# Side-chain replacements in a minibinder against a Roseobacteraceae mobilization protein

The target was a mobilization protein from Roseobacteraceae, possibly a single domain of it, and the starting design was a 63-residue minibinder with two helices.

Target sequence: MATKSKIETQTLKIKVPVDTLARIDAARIAARYRTRTDYMIDSALWGAPVHLSEIAQHIGELGQICNSVLMDDEDSPEHARLEGDEAKKAVRKIIKTCDAISAALRR

Starting binder sequence: FEELLDGFSRREQREIIRRSAFRLRLEFAAILAFAQRNPGERPRVTVSPERVLREIAEEIRRR

Structure prediction before any mutation:
Amino acid sequence: MATKSKIETQTLKIKVPVDTLARIDAARIAARYRTRTDYMIDSALWGAPVHLSEIAQHIGELGQICNSVLMDDEDSPEHARLEGDEAKKAVRKIIKTCDAISAALRR
Amino acid sequence: FEELLDGFSRREQREIIRRSAFRLRLEFAAILAFAQRNPGERPRVTVSPERVLREIAEEIRRR
């Protein structure tokens, strides 16, 4: 009872293949967890912190929309948009992506 | 809502989309960074893509 003497604990021993453990550590580091124990407990109770990675993925999709427009903005005449509703599709995708981020953040 | 693009040239429509996506990415990235630093706290989400799109379109219309 060196540090958290008010809390009863029990030890759980598990065997993890070495390659799998390396993948767990990579995921833990990406999620900003310092210890395997905290990461595994939170993942088991609340689900992996995948929704934070999912949210980051959606933010990246917004960046892809921005970058796609920048690439077309080389000011080449043949890159002018020919379809009338392509810009409107991009607006709908922005709204849908932002709604997904907001919903995930509120969970 | 996408009708806000009516009356803009193709170049202007691209600019509205580009600037809106960039600004929205920054706003959500700040909220995500807060959520990562404060696990267990719920971030207050007030980002509106419609507001940003409308604001950018108005800025371009005033040119």

The site was largely helical and hydrophobic. One side ran from target Leu52 to Leu70, and the other from the loop around Glu83 to about Leu105, with the basic Lys88 and Arg92 lying beside Val91 and Ile95.

All structures and outcomes were computed, and none was measured experimentally. Each candidate carried replacements in the binder and was compared with its parent, the running best, which was initially the starting design.

## Candidate 1

Predicted binding after p.Glu2Arg + p.Gln36Lys deteriorated sharply. Binder Glu2 had formed a salt bridge with target Arg92 and touched Lys88 and Val91, while binder Gln36 had only grazed target Leu52. The candidate could not be placed reliably. Repulsion between the new arginine and the basic patch was a plausible cause, although neither replacement was tested alone.

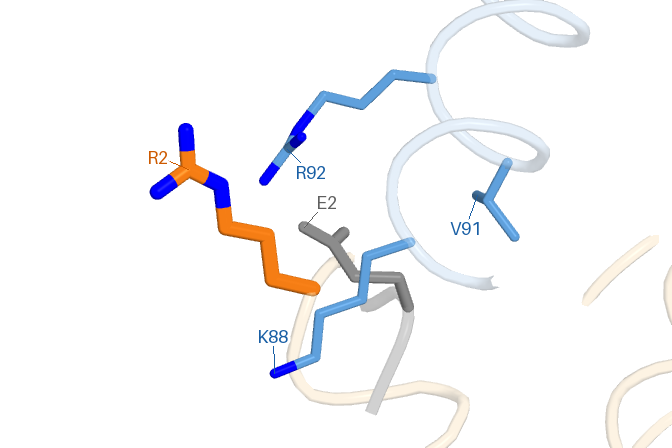
Binder p.Glu2Arg, with the old side chain in gray, the new one in orange and target Lys88, Val91 and Arg92 in blue. In every panel, a dashed line is a polar contact in that particular model; the text goes by what most predictions agree on, which may be fewer bonds.

## Candidate 2

Here p.Ile17Met + p.Ala35Gly greatly lowered predicted binding. In the binder's first helix, Ile17 had rested against target Val69, Ala87 and Ala90, and Ala35 had brushed target Leu52. No dependable complex emerged. Flexible methionine may have fitted less well than branched isoleucine, or glycine may have loosened the helix.

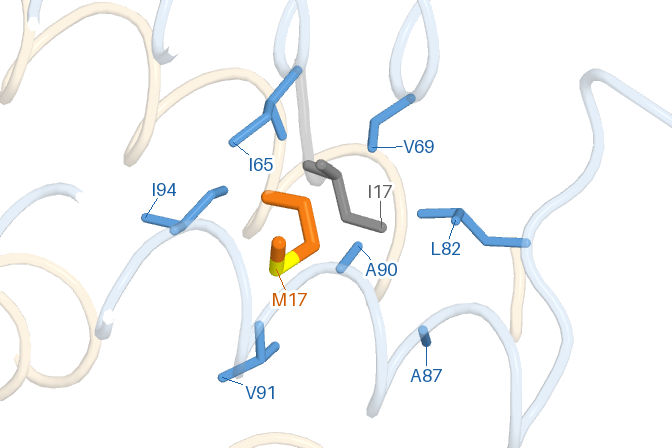
Binder p.Ile17Met among target Val69, Ala87 and Ala90.

## Candidate 3

With p.Leu5Ile + p.Phe28Ser, the binder was predicted to underperform the running best by a wide margin. Binder Leu5 had contacted target Ala87, Lys88 and Val91, and binder Phe28 had spanned target Ile59, Cys98, Ile101 and Leu105. The new binding geometry was uncertain, but a small polar serine may have suited that hydrophobic patch poorly.

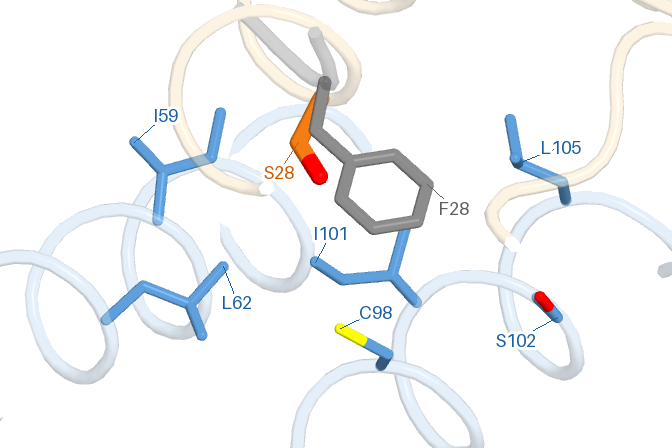
Binder p.Phe28Ser facing target Ile59, Cys98, Ile101 and Leu105.

## Candidate 4

On this prediction, p.Arg10Trp + p.Phe22Met would make binding much weaker. Binder Arg10 had lain against target Glu83, whereas binder Phe22 had no consistent partner. The candidate yielded no trustworthy arrangement, so a poor fit of bulky tryptophan beside the acidic loop remained only a possibility.

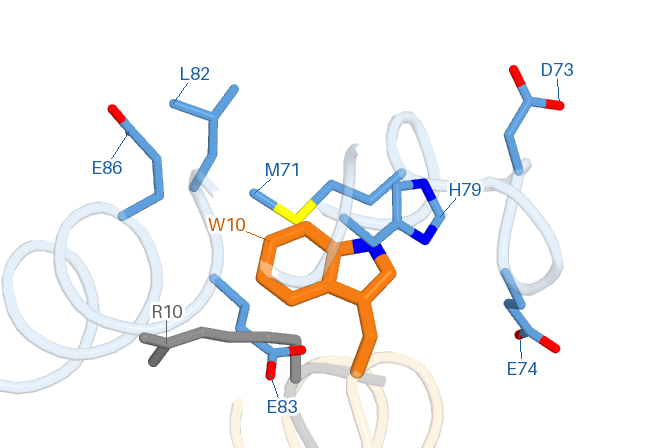
Binder p.Arg10Trp near target Leu82, Glu83 and Glu86.

## Candidate 5

Computed binding after p.Phe22Arg + p.Leu26Ile + p.Glu50Arg remained comparable. Binder positions 22 and 26 had no lasting contact before or after. In the second helix, Arg50 leaned on target Ile95, which glutamate had only skimmed, and binder Gln36 moved against target Leu52. These additions brought no clear benefit, and the candidate was set aside.

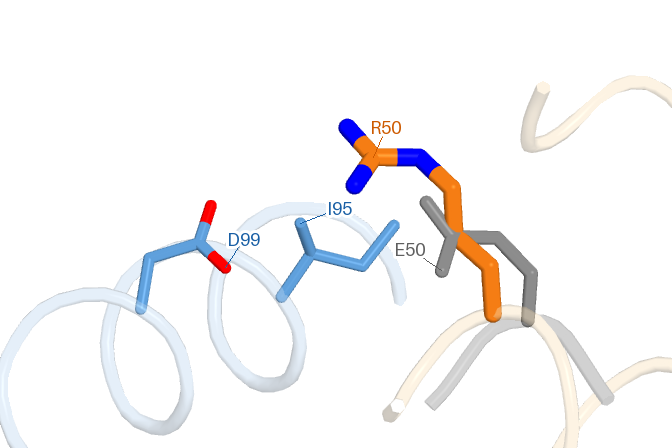
Binder p.Glu50Arg beside target Ile95 and Asp99.

## Candidate 6

Here p.Arg11Asn + p.Arg25Tyr + p.Leu32Met kept modelled binding steady. Binder Met32 retained leucine's contacts with target Leu52, Ile55, Ala56 and Ile59, suggesting that this patch accepted either nonpolar chain. Binder Tyr25 kept target Ile59 but lost Leu62, and position 11 stayed out of the interface. The starting design remained the running best.

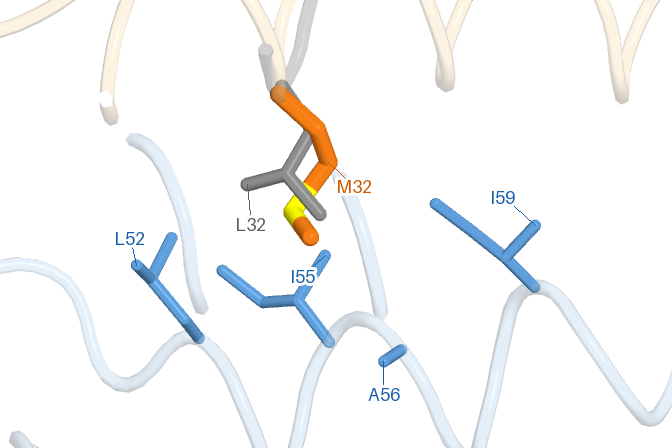
Binder p.Leu32Met against target Leu52, Ile55, Ala56 and Ile59.

## Candidate 7

Carrying p.Arg25Ser + p.Ala29Ser, the binder outperformed the running best in the prediction. Binder Arg25 had reached target Ile59 and Leu62, whereas serine contacted only Leu62. Binder position 29 still just grazed target Ile59, and binder Gln36 gained contact with target Leu52. Removing a bulky guanidinium group from a nonpolar surface may have helped, though the contacts did not establish this. Both replacements were carried forward.

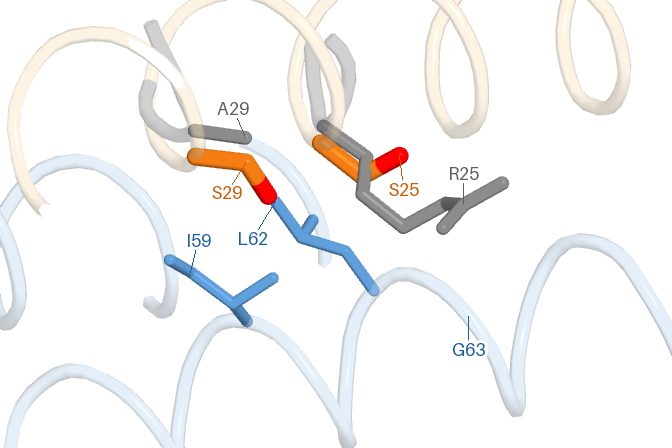
Binder p.Arg25Ser + p.Ala29Ser near target Ile59, Leu62 and Gly63.

## Candidate 8

On this prediction, p.Phe1Pro + p.Ala30Gly would make binding stronger. The binder's terminal Phe1 had covered target Val91 and Ile95, which proline only brushed. Binder position 30 remained without a partner, while binder Ile17 gained target Val91 and binder Arg18 lost target Val69. These shifts did not readily explain the improvement. The candidate became the running best.

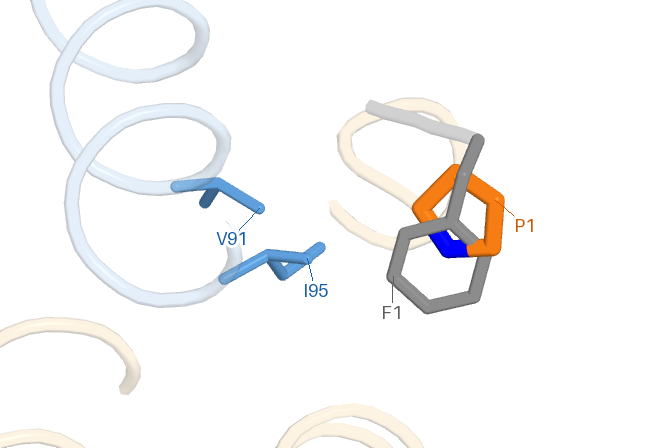
Binder p.Phe1Pro beside target Val91 and Ile95.

## Candidate 9

Predicted binding after p.Arg10Asn + p.Arg18Phe + p.Glu50Arg improved. Binder Phe18 added target Val69 to arginine's contacts with Cys66 and Leu70, and binder Phe22, one turn along, now met target Cys66. Binder Asn10 stayed against target Glu83 without the running best's salt bridge, and binder Arg50 settled on target Ile95. Binder Arg14, Ile17 and Ala21 lost target Val69, Val91 and Cys66, respectively.

An aromatic ring on a hydrophobic patch seemed the likeliest contributor, since p.Glu50Arg had appeared in candidate 5 without benefit, but its effect was not isolated. All three replacements were carried forward.

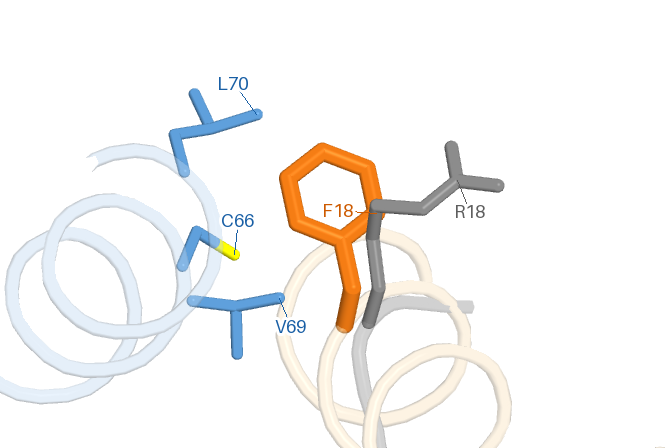
Binder p.Arg18Phe against target Cys66, Val69 and Leu70.

## Candidate 10

Here p.Pro1Val + p.Val45Leu left computed binding about level. Both binder loop positions kept their partners, Val1 touching target Ile95 and Leu45 touching target Ser102 and Leu105, as might be expected of modest nonpolar exchanges. Binder Phe28 lost target Leu105, and binder Arg14 approached the similarly charged target Arg81. Neither replacement was retained.

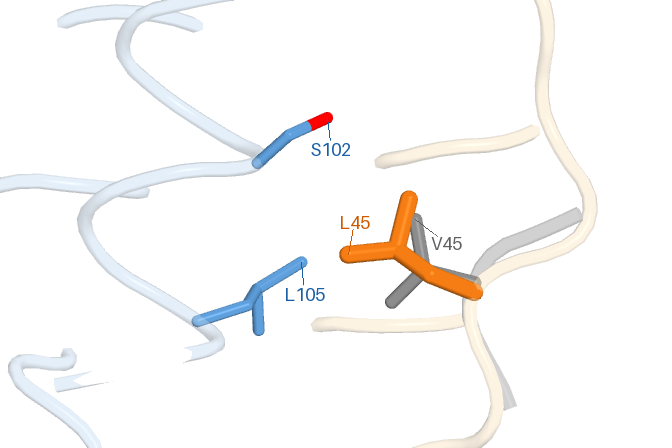
Binder p.Val45Leu beside target Ser102 and Leu105.

## Candidate 11

With p.Leu5Thr + p.Glu41Ala, the binder was predicted to perform like the running best. The shorter Thr5 gave up target Ala87 and only skimmed Lys88 and Val91, while binder Ala41 came faintly against target Trp46 and binder Phe28 lost target Leu105. Binder Gln13 may have compensated by contacting target Ala87 and hydrogen bonding to the backbone of Gly84. The running best was unchanged.

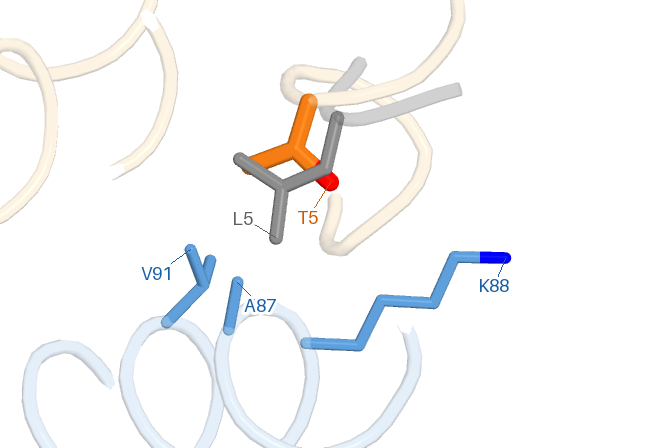
Binder p.Leu5Thr near target Ala87, Lys88 and Val91.

## Candidate 12

On this prediction, p.Glu2Arg + p.Leu24His + p.Gln36Met would make binding far weaker. Binder position 2 lost its salt bridge to target Arg92 and its contacts with Lys88 and Val91. Binder Pro1, Leu5 and Asn10 also released target Ile95, Lys88 and Glu83, respectively. By contrast, binder His24 still met target Cys98, and binder Met36 engaged target Leu52. Taken with candidate 1, this suggested that the charge reversal pushed the binder's N-terminal loop off the basic patch.

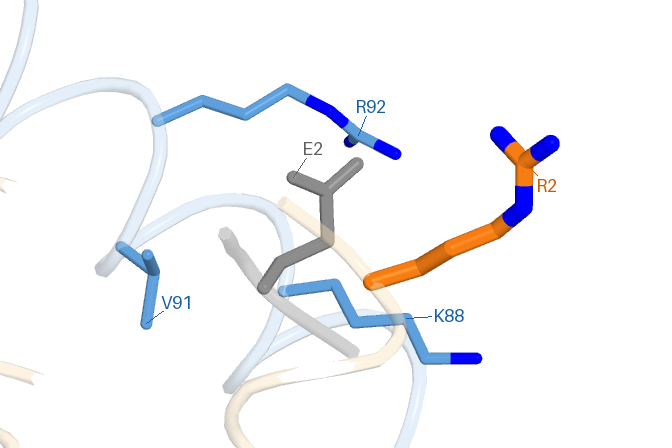
Binder p.Glu2Arg with target Lys88, Val91 and Arg92.

## Candidate 13

Modelled binding after p.Phe18Arg + p.Ser25Ala deteriorated. The restored binder Arg18 touched target Val69 and Leu70 but not Cys66, while binder Ala25 kept target Leu62. New contacts elsewhere, including a hydrogen bond from binder Asn10 to the backbone of target Leu82, did not offset the decline. The result was consistent with a preference for phenylalanine at position 18.

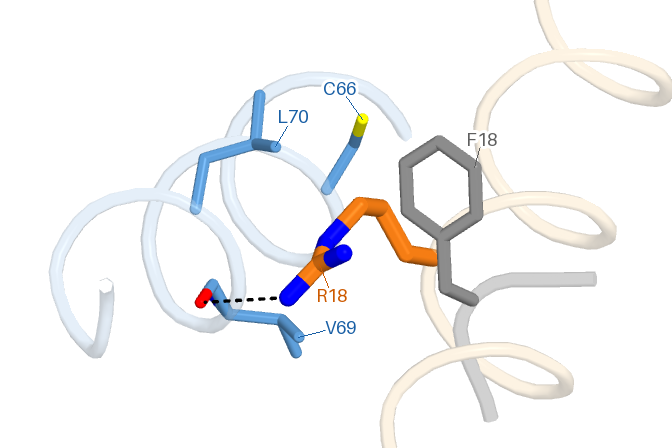
Binder p.Phe18Arg facing target Cys66, Val69 and Leu70.

## Candidate 14

Here p.Leu5Arg + p.Ala21Gly + p.Ile31Leu lowered predicted binding. Binder Arg5 held none of leucine's contacts, perhaps because target Lys88 repelled it, and the loop rearranged, with binder Glu2 losing target Lys88 and Val91. Binder Ala21 had nestled against target Ile65 and Ile94, whereas glycine, lacking the methyl group, made only glancing contacts. Binder Leu31 kept target Leu105, leaving positions 5 and 21 as the likelier causes.

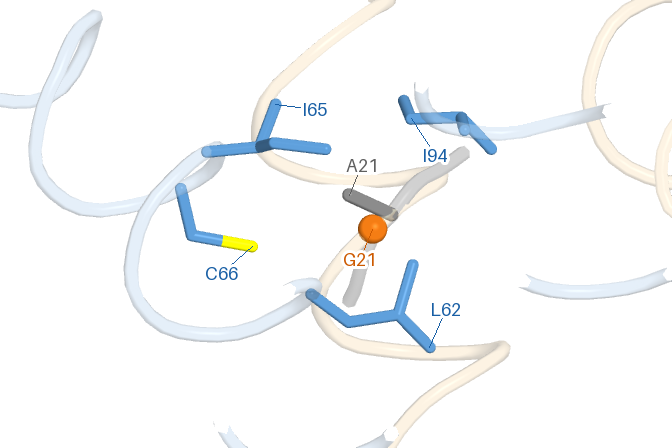
Binder p.Ala21Gly among target Leu62, Ile65, Cys66 and Ile94.

## Candidate 15

Assessed with p.Leu5Ile + p.Ser25Lys + p.Phe28Ala, the binder roughly matched the running best in predicted binding. Binder Ala28 kept target Ile59 but lost Cys98, Ile101 and Leu105, and binder Val45 left target Ser102 and Leu105. Binder Ile5 retained target Ala87 and Val91. The losses may have been balanced by binder Lys25, which stretched over target Ile59, Leu62 and Gly63, and by a hydrogen bond from binder Arg42 to the target Leu105 backbone. The ring at position 28 thus appeared dispensable in this setting, but the candidate was not adopted.

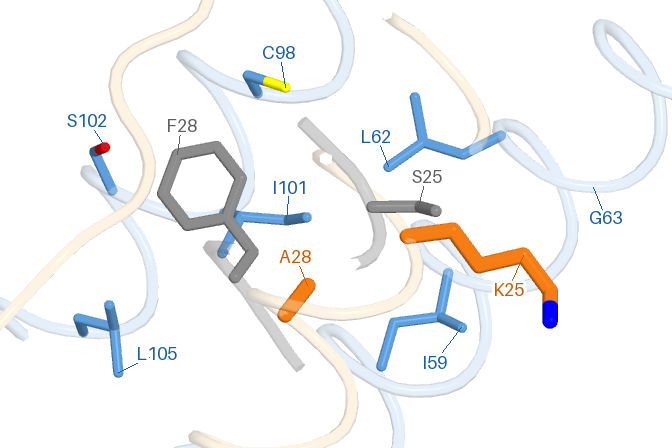
Binder p.Ser25Lys + p.Phe28Ala near target Ile59, Leu62, Cys98 and Leu105.

## Candidate 16

On this prediction, p.Phe18Arg + p.Phe22Arg + p.Leu26Ile would make binding much weaker. The two binder phenylalanines had shared target Cys66, with Phe18 also covering target Val69 and Leu70, while binder Leu26 had no regular partner. No reliable complex was obtained. Because the other two replacements had been tolerated in candidate 5, losing Phe18, or both rings once they shared this patch, was the suspected cause.

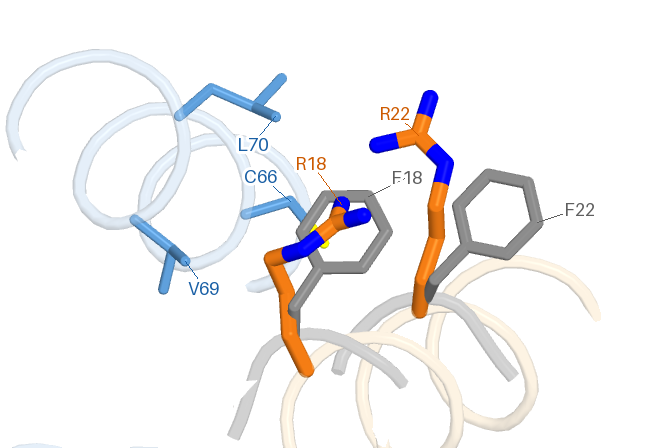
Binder p.Phe18Arg + p.Phe22Arg, superimposed on the earlier design's pose, with target Cys66, Val69 and Leu70.

## Candidate 17

Computed binding after p.Leu24Glu + p.Glu41Asp + p.Arg50Glu remained comparable. Binder Glu24 and Glu50 preserved the contacts with target Cys98 and Ile95, respectively, possibly through their methylene groups, and binder position 41 still had no stable partner. Arginine at position 50 therefore seemed unnecessary for the gain in candidate 9. None of these replacements was kept.

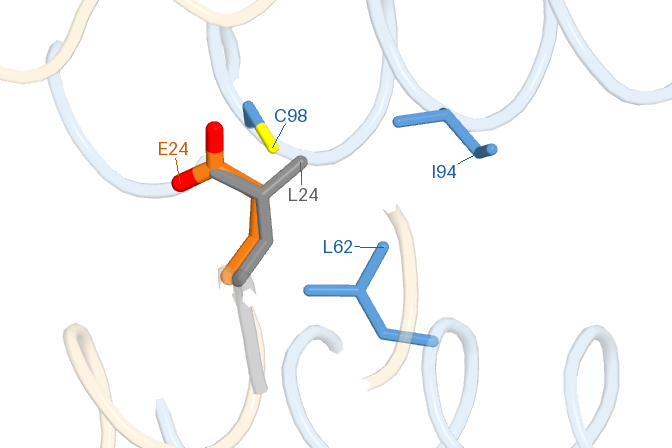
Binder p.Leu24Glu near target Leu62, Ile94 and Cys98.

## Final design and target preferences

Candidate 9 was the best overall and was predicted to bind far better than the starting design. It carried p.Phe1Pro + p.Arg10Asn + p.Arg18Phe + p.Arg25Ser + p.Ala29Ser + p.Ala30Gly + p.Glu50Arg.

Final binder sequence: PEELLDGFSNREQREIIFRSAFRLSLEFSGILAFAQRNPGERPRVTVSPRRVLREIAEEIRRR

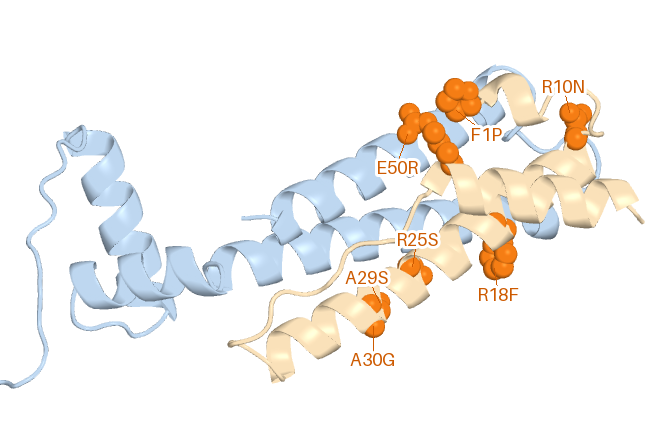
The final complex, with the target in pale blue, the binder in pale orange and side chains that differ from the start as orange spheres.

The predictions favored a largely nonpolar face along the binder's first helix, although replacements always came in groups and individual preferences were inferred. Binder Ile17, Phe18, Ala21 and Phe22 covered the surface around target Ile65, Cys66, Val69 and Leu70, with the most consistent support for phenylalanine over arginine at position 18. Further along, binder Phe28, Ile31 and Leu32 met the patch spanning target Leu52, Ile59 and Leu105. Serines at binder positions 25 and 29 were favored as a pair, as were Pro1 and Gly30, while positions 32, 41, 45 and 50 tolerated the alternatives tried.

In the binder's N-terminal loop, the favored design kept acidic Glu2 and Asp6 opposite target Arg92 and Lys88, with an uncharged residue at position 5. The predictions argued against arginine at binder positions 2, 5 and 18 and, more tentatively, against tryptophan at 10, methionine at 17, glycine at 21 and serine at 28.